# Side-chain preferences of a minibinder for the acetolactate synthase small subunit

A phenylalanine on one helix of the acetolactate synthase small subunit was the landmark of this site, which spread from that helix across the neighboring strands. The structures and binding outcomes described here all came from computation, and none was measured.

Target sequence: MQTHIISLLVEDHPGVLTRMSGMFTMRGINITSLTVSPCEKEGLSRMTVAIDGSEQELEQVRKQLSNLIEVVKVVDLKEDEAIVRDLCLMKVHVKDSNARSEVMQLAESYGAKIADAMLDSVILELTGEPKKIDRFVELMKHFGIKQLFRTGVTAIGRGVAGGIER

Starting binder: GPARMALIAELASEVQVTGDPKKRKAAVLQMLKEIKAEIKADPKNLSPAVQQSFYQALILGQRFGLLKEFKKALKEVEEMLQ

This is the structural model for those sequences.
């Protein structure tokens, strides 16, 4: 099983919602993230879709997306050729000073920031790859998660597509 | 409005953190209900936030095996947008 990222430019029309949502009814397709954001072209939005599946299943999704009149461009972003990020805000229960200390130490080791601190909880912020955030969330379940918010995946192609070697 | 979008976000959080399948299903269904109400209020001017919430609800439903409820919701939304 492999994670695939598809980046789309789509027209900003009300009907796009139901047309894009058709992917969620496709058998064998596991969509793990879909984000919508403004992009560099007026009148268009960028969608970033993360899919777990085979190459055959990815091709099925690409074909369906390319057939939608609102989809202007479809780009497959290979995992090793893209920067992939998600943002997590999480309110974690801290029952006593020992739990607070443990949570703070784990947050530091993951590079998470303390966004707010209250008597019985802390709010943690973590930006990174989705699997890193998944592991952090699983770890925080030990203490009790009061709230969890994730933006979903955004991604950009690495390297010389814009003409720059690093 | 802002109050409804805040409720939708809280419901999405509940779906992800609850260990109770009955509460999870109830939260997803309520989330869909609130999102449909936002769409119905202004179907020609869907904000990115409303769109994102609907996609998030679909992802959560797919993850937790609620495809019937989602196919129904998708059909209802399609009718509202026509």
């Amino acid at each position: 099983m492999q994670t695939h990222i598809i980046s789309l430019l789509v027209e900003d029309h009300p009907g796009v919602l139901t047309r894009m949502s058709g992917m969620f009814t496709m058998r064998g397709i596991n969509i793990t993230s879909l984000t919508v954001s403004p992009c560099e072209k007026e009148g268009l939005s960028r969608m970033t879709v993360a899919i777990d599946g085979s190459e055959q299943e990815l091709e099925q999704v690409r074909k369906q997306l390319s057939n939608l009149i609102e989809v202007v461009k479809v780009v497959d972003l290979k995992e090793d050729e893209a920067i992939v990020r998600d943002l997590c805000l999480m309110k974690v229960h801290v029952k006593d000073s020992n739990a607070r200390s443990e949570v703070m130490q784990l947050a530091e080791s993951y590079g998470a920031k303390i966004a707010d601190a209250m008597l019985d909880s802390v709010i943690l912020e973590l930006t990174g790859e989705p699997k890193k955030i998944d592991r952090f969330v699983e770890l925080m379940k030990h203490f009790g998660i009061k709230q969890l918010f994730r933006t979903g995946v955004t991604a950009i192609g690495r390297g010389v597509a814009g003409g720059i070697e690093r | 409005g802002p109050a409804r979008m805040a409720l939708i976000a809280e419901l999405a959080s509940e779906v992800q953190v609850t260990g109770d399948p009955k509460k999870r299903k109830a939260a997803v269904l309520q989330m869909l209900k609130e999102i449909k109400a936002e769409i119905k209020a202004d179907p020609k001017n869907l904000s990115p936030a409303v769109q994102q919430s609907f996609y998030q609800a679909l992802i959560l439903g797919q993850r937790f095996g609620l495809l019937k409820e989602f196919k129904k919701a998708l059909k209802e939304v399609e009718e509202m947008l026509q």

The 82-residue binder laid helix 3 between the target helix bearing L17 and F24 and the target strand running from T32 to S37. Its helix 4 followed that same target helix, while its helix 1 met target I145, L148 and F149. Each candidate was made from the best design so far, called the reference, and compared with it.

1. Q52->R and F54->S changed binder helix 3, where Q52 had touched target T35 and hydrogen-bonded to the V36 backbone, and F54 had rested on target L17. The candidate was predicted to bind far worse. It had no reliable pose, so the cause could have been a lost hydrogen bond, lost nonpolar cover, or both.

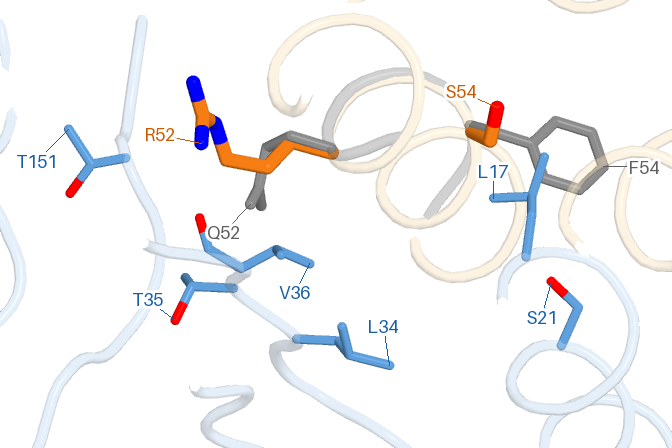
Q52->R and F54->S are overlaid on the reference pose near target L17, T35 and V36, with old side chains gray, new ones orange and target residues blue. Throughout, dashed lines are the polar contacts of just the one model drawn; a bond that most other predictions lack is treated as absent in the text.

2. P43->A replaced a binder loop proline that grazed target P14, and Q52->I replaced the glutamine bonded to the target V36 backbone. Computed binding went down sharply, and the binder could not be placed with confidence. An isoleucine side chain cannot form hydrogen bonds, which made Q52->I the likelier cause.

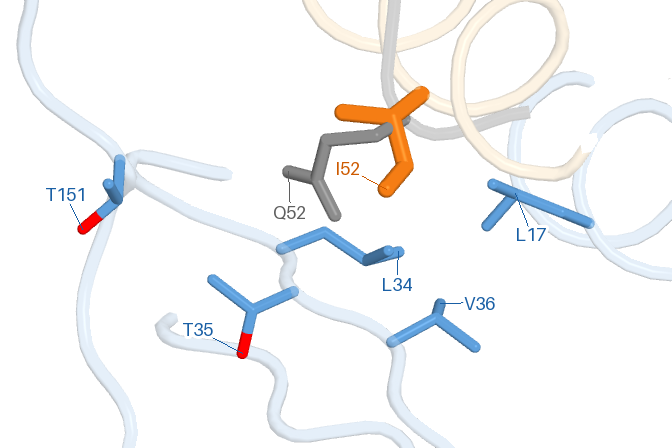
Q52->I is shown beside target L34, T35 and V36.

3. Q62->L and R63->Q altered helix 3. Binder Q62 had hydrogen-bonded to target N30 and the I31 backbone, while R63 had brushed target T32. Predicted affinity was much higher, and this candidate became the reference. L62 only skimmed target I29 and I31, and Q63 had no lasting partner, so the contacts did not explain the gain or assign it to either replacement.

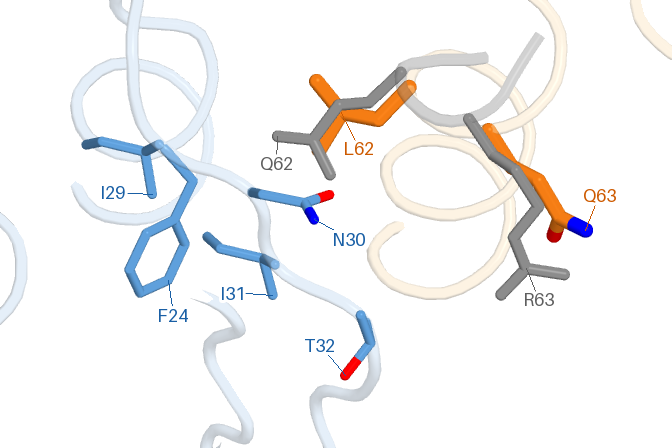
Q62->L and R63->Q appear with target I29, N30, I31 and T32.

4. E10->V and Y55->V came together. Binder E10 had lightly touched target F149, whereas Y55 had sat among target L17, M20, L34, V36 and M47. The result was far inferior by the score and gave no dependable pose. Valine was probably too short to fill that hydrophobic pocket between helix and strand.

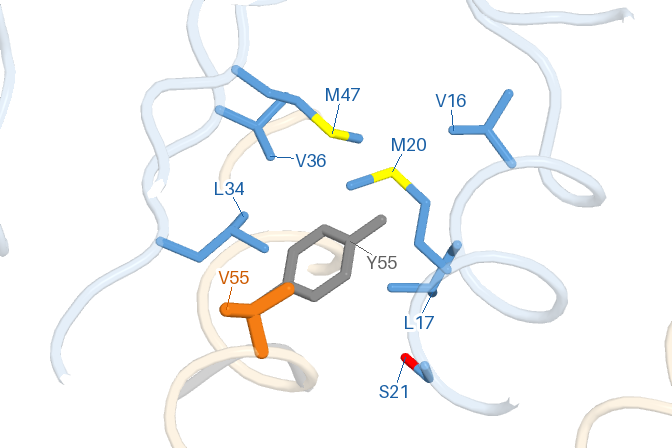
Y55->V is drawn among target L17, M20, L34, V36 and M47.

5. S13->Q lengthened a helix 1 residue that hydrogen-bonded to the target L148 backbone and touched F149, while K71->T shortened a helix 4 residue lying against target T25. Computed binding fell steeply. Q13 bonded to the target K146 backbone instead and met Q147 and F149, and T71 made no steady contact. Binder A9, Q16 and L46 also lost contacts, suggesting that the longer side chain shifted the binder, although losing K71 may have mattered too.

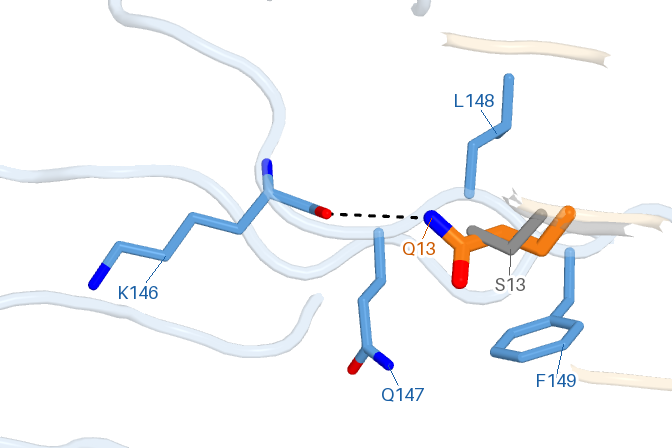
S13->Q is shown along target K146, Q147, L148 and F149.

6. V17->I enlarged a helix 1 residue resting on target I145, and Q51->L replaced a helix 3 residue at the fringe of target L17 and V36. Predicted affinity was essentially unchanged, and neither replacement was kept. Binder I17 additionally reached target K146 and L148, and L51 settled against target L17. Contacts lost by binder L46 and V77 may have offset these additions.

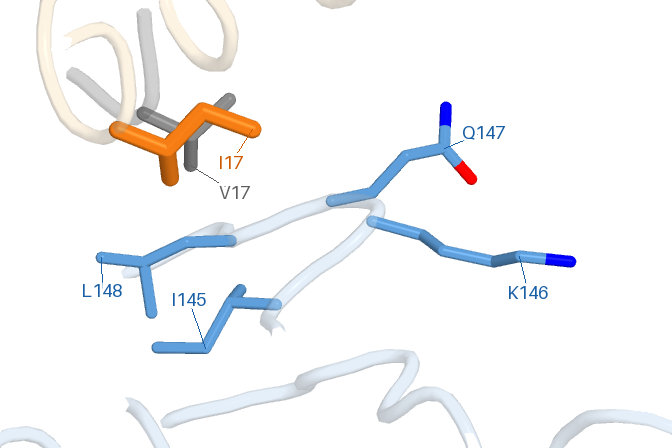
V17->I appears beside target I145, K146 and L148.

7. K23->E reversed a helix 2 charge with no regular target partner, and Q51->K added a charge where glutamine had grazed target L17 and V36. The candidate was about level by the score, so the reference stood. K51 formed a salt bridge with target D12 and leaned on L17, which binder L46 no longer did. The bridge perhaps only repaid the cost of taking its charges out of water.

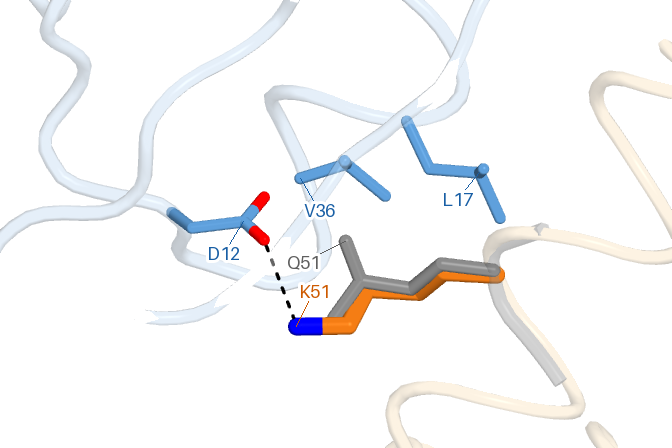
Q51->K is drawn with target D12, L17 and V36.

8. Q52->I and F54->L replaced the glutamine bonded to the backbone of target L34 and V36 and the ring lying on target L17. Predicted affinity was much lower, with no trustworthy pose. Since leucine kept position 54 hydrophobic, suspicion again fell mainly on the loss of Q52.

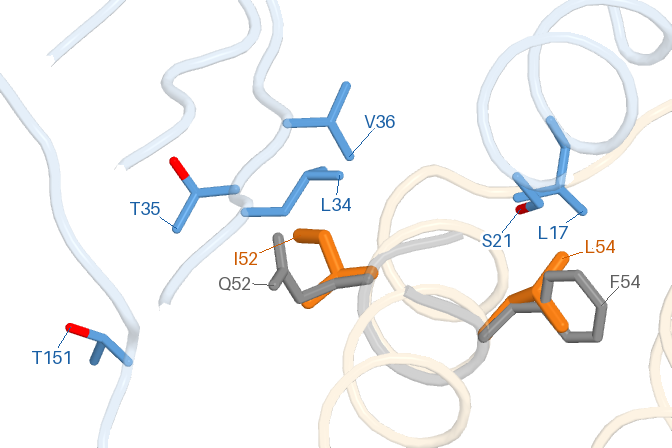
Q52->I and F54->L are overlaid on the reference pose near target L17, L34 and V36.

9. P43->F and Q52->Y put aromatic rings in place of the proline near target P14 and the glutamine bonded to the target strand. This candidate was predicted to bind worse. F43 remained marginal, while Y52 touched target T35 and T151 and hydrogen-bonded to the T151 backbone. That bond may have partly compensated for those lost to target L34 and V36.

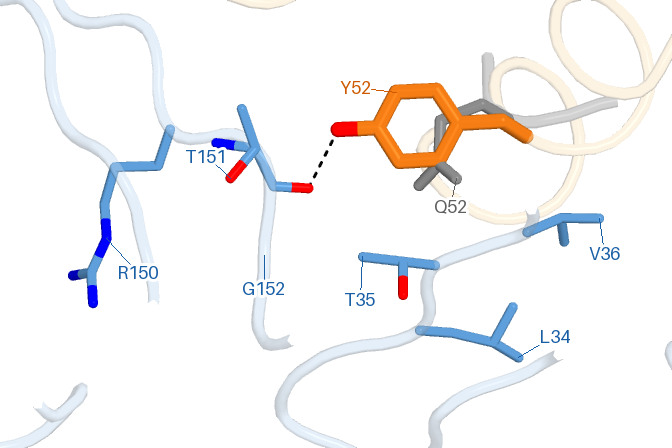
Q52->Y is shown with target T35, V36 and T151.

10. L46->F enlarged a binder loop residue covering target P14 and L17, and Y55->V shrank the occupant of the hydrophobic pocket. Computed binding went down heavily, and no convincing pose emerged. The resemblance to candidate 4, despite a different accompanying replacement, pointed to an underfilled pocket.

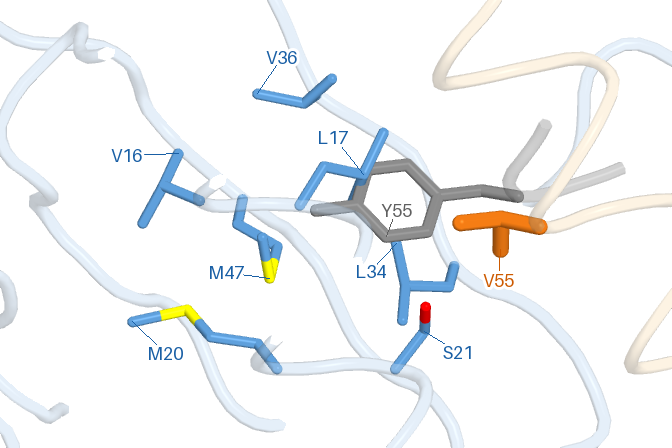
Y55->V appears amid target L17, M20, L34 and M47.

11. L46->I and Y55->L changed the same binder positions, one over target P14 and L17 and the other in the pocket. The pair was inferior by the score. I46 kept only faint contact, while L55 met target L17, L34, T35, V36 and M47 but missed M20. Leucine seemed to fill the pocket better than valine and less fully than a ring, though the looser loop contact could also have contributed.

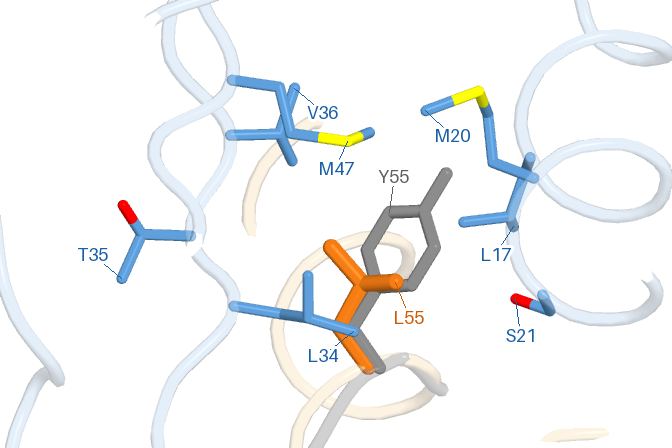
Y55->L is drawn among target L17, M20, L34, T35, V36 and M47.

12. P48->Y replaced a helix 3 proline resting on target P38, and Y55->F removed the hydroxyl from the pocket tyrosine. Computed binding went up, and both replacements entered the reference. Y48 spread over target V36, S37, P38 and S45 and hydrogen-bonded to S45, while F55 kept the tyrosine's partners. The broader contact at 48 or a less polar ring in a nonpolar pocket could have accounted for the gain, but neither was tested alone.

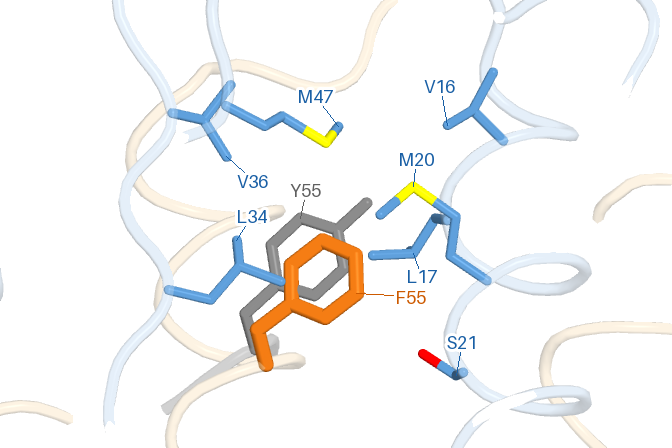
Y55->F is shown with target L17, M20, L34, V36 and M47.

13. L46->V trimmed the loop residue on target P14, and L58->F enlarged a helix 3 residue facing target F24. Predicted affinity was lower. V46 scarcely reached P14, and although F58 met target F24, T25 and I31, binder F55 lost touch with target M20. The rigid ring may have nudged F55 within its pocket, or the shorter loop residue may have been responsible.

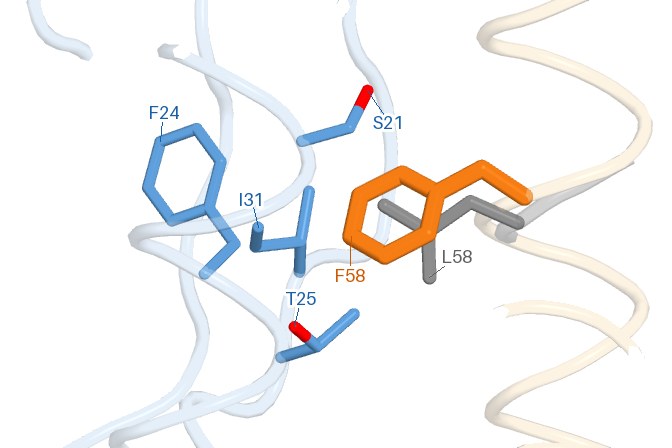
L58->F appears beside target F24, T25 and I31.

14. L58->E put a charge where leucine had met target F24, and L67->Y enlarged a helix 4 residue that brushed target T25. The design was predicted to bind much worse. E58 hydrogen-bonded to target S21 and T25, and Y67 lay against T25, but binder F70 lost both of those residues and F55 lost target V36. Partly burying a carboxylate likely cost more than its bonds returned, and Y67 may have displaced F70.

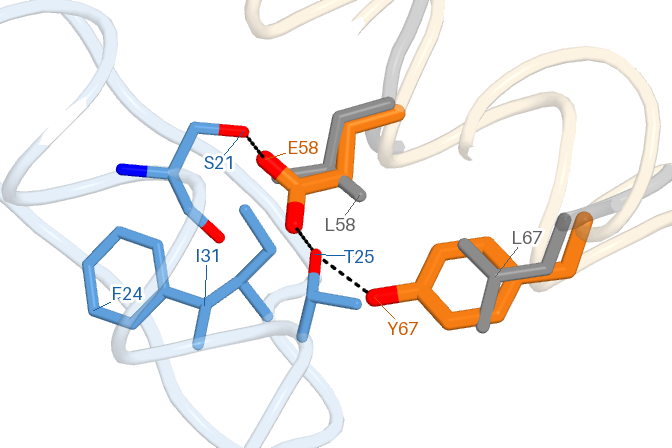
L58->E and L67->Y are drawn with target S21, F24 and T25.

15. Y48->H exchanged the ring lying over target V36, S37, P38 and S45, and L58->M exchanged the leucine against target F24. Computed binding held roughly steady, and the reference was retained. H48 preserved the S45 hydrogen bond and most of the packing, while M58 reached target S21, F24, T25 and I31. Both appeared to be tolerated, though opposing effects could have cancelled.

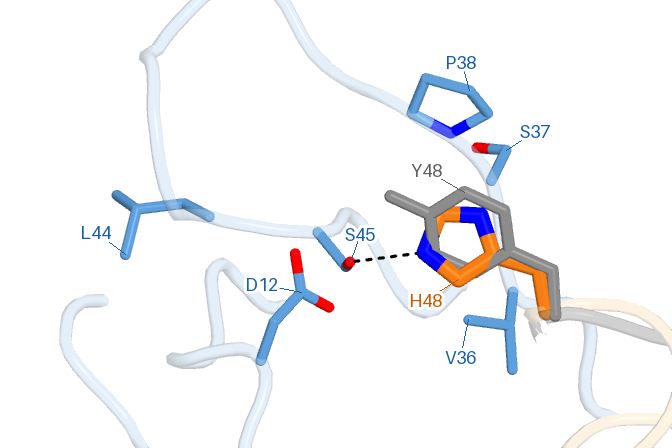
Y48->H is shown near target V36, S37, P38 and S45.

16. Q52->V replaced the glutamine bonded to the target V36 backbone, and L58->Y replaced the leucine on target F24. By the score, this candidate was far inferior. V52 merely touched V36. Y58 bonded to the backbone of target F24 and I29, but binder Q16, F55 and F70 lost contacts. The missing strand bond and a bulky ring at 58 plausibly both contributed.

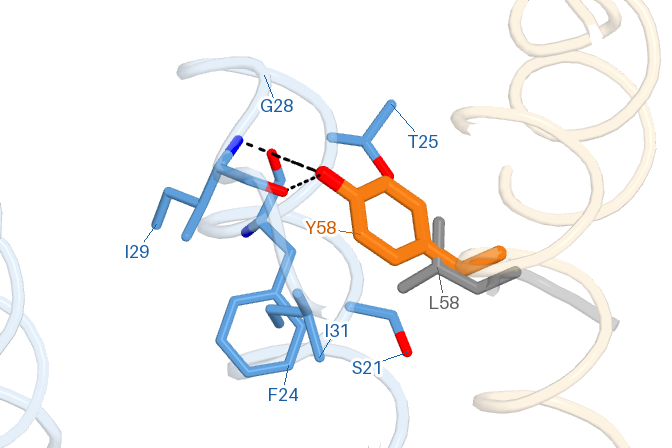
L58->Y appears with target F24, T25, I29 and I31.

The best design was candidate 12, which carried P48->Y, Y55->F, Q62->L and R63->Q. It was predicted to bind far better than the start, and its interface was modelled with confidence.

Final binder: GPARMALIAELASEVQVTGDPKKRKAAVLQMLKEIKAEIKADPKNLSYAVQQSFFQALILGLQFGLLKEFKKALKEVEEMLQ

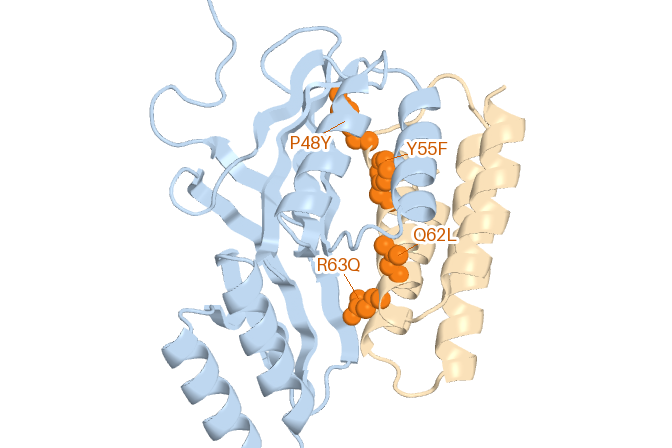
The whole final complex shows the target in pale blue and the binder in pale orange, with P48->Y, Y55->F, Q62->L and R63->Q as orange spheres.

The predictions favored an interface carried by binder helix 3, although paired replacements left each single-position preference an inference. Position 55 was best served by an aromatic ring in the pocket of target L17, M20, L34, V36 and M47, and position 52 by glutamine bonded to the target strand backbone. Position 48 suited a ring able to hydrogen-bond to target S45, and position 58 suited leucine or methionine against target F24. Binder L62 and Q63 were favored as a pair, and S13, L46 and K71 appeared worth keeping around this core.

The predictions disfavored designs with smaller aliphatic residues at 55, any tested substitute at 52, or a ring or negative charge at 58. Extra contacts at binder positions 17 and 51 brought no computed benefit, and new hydrogen bonds were no guarantee of higher predicted affinity when existing packing was disturbed.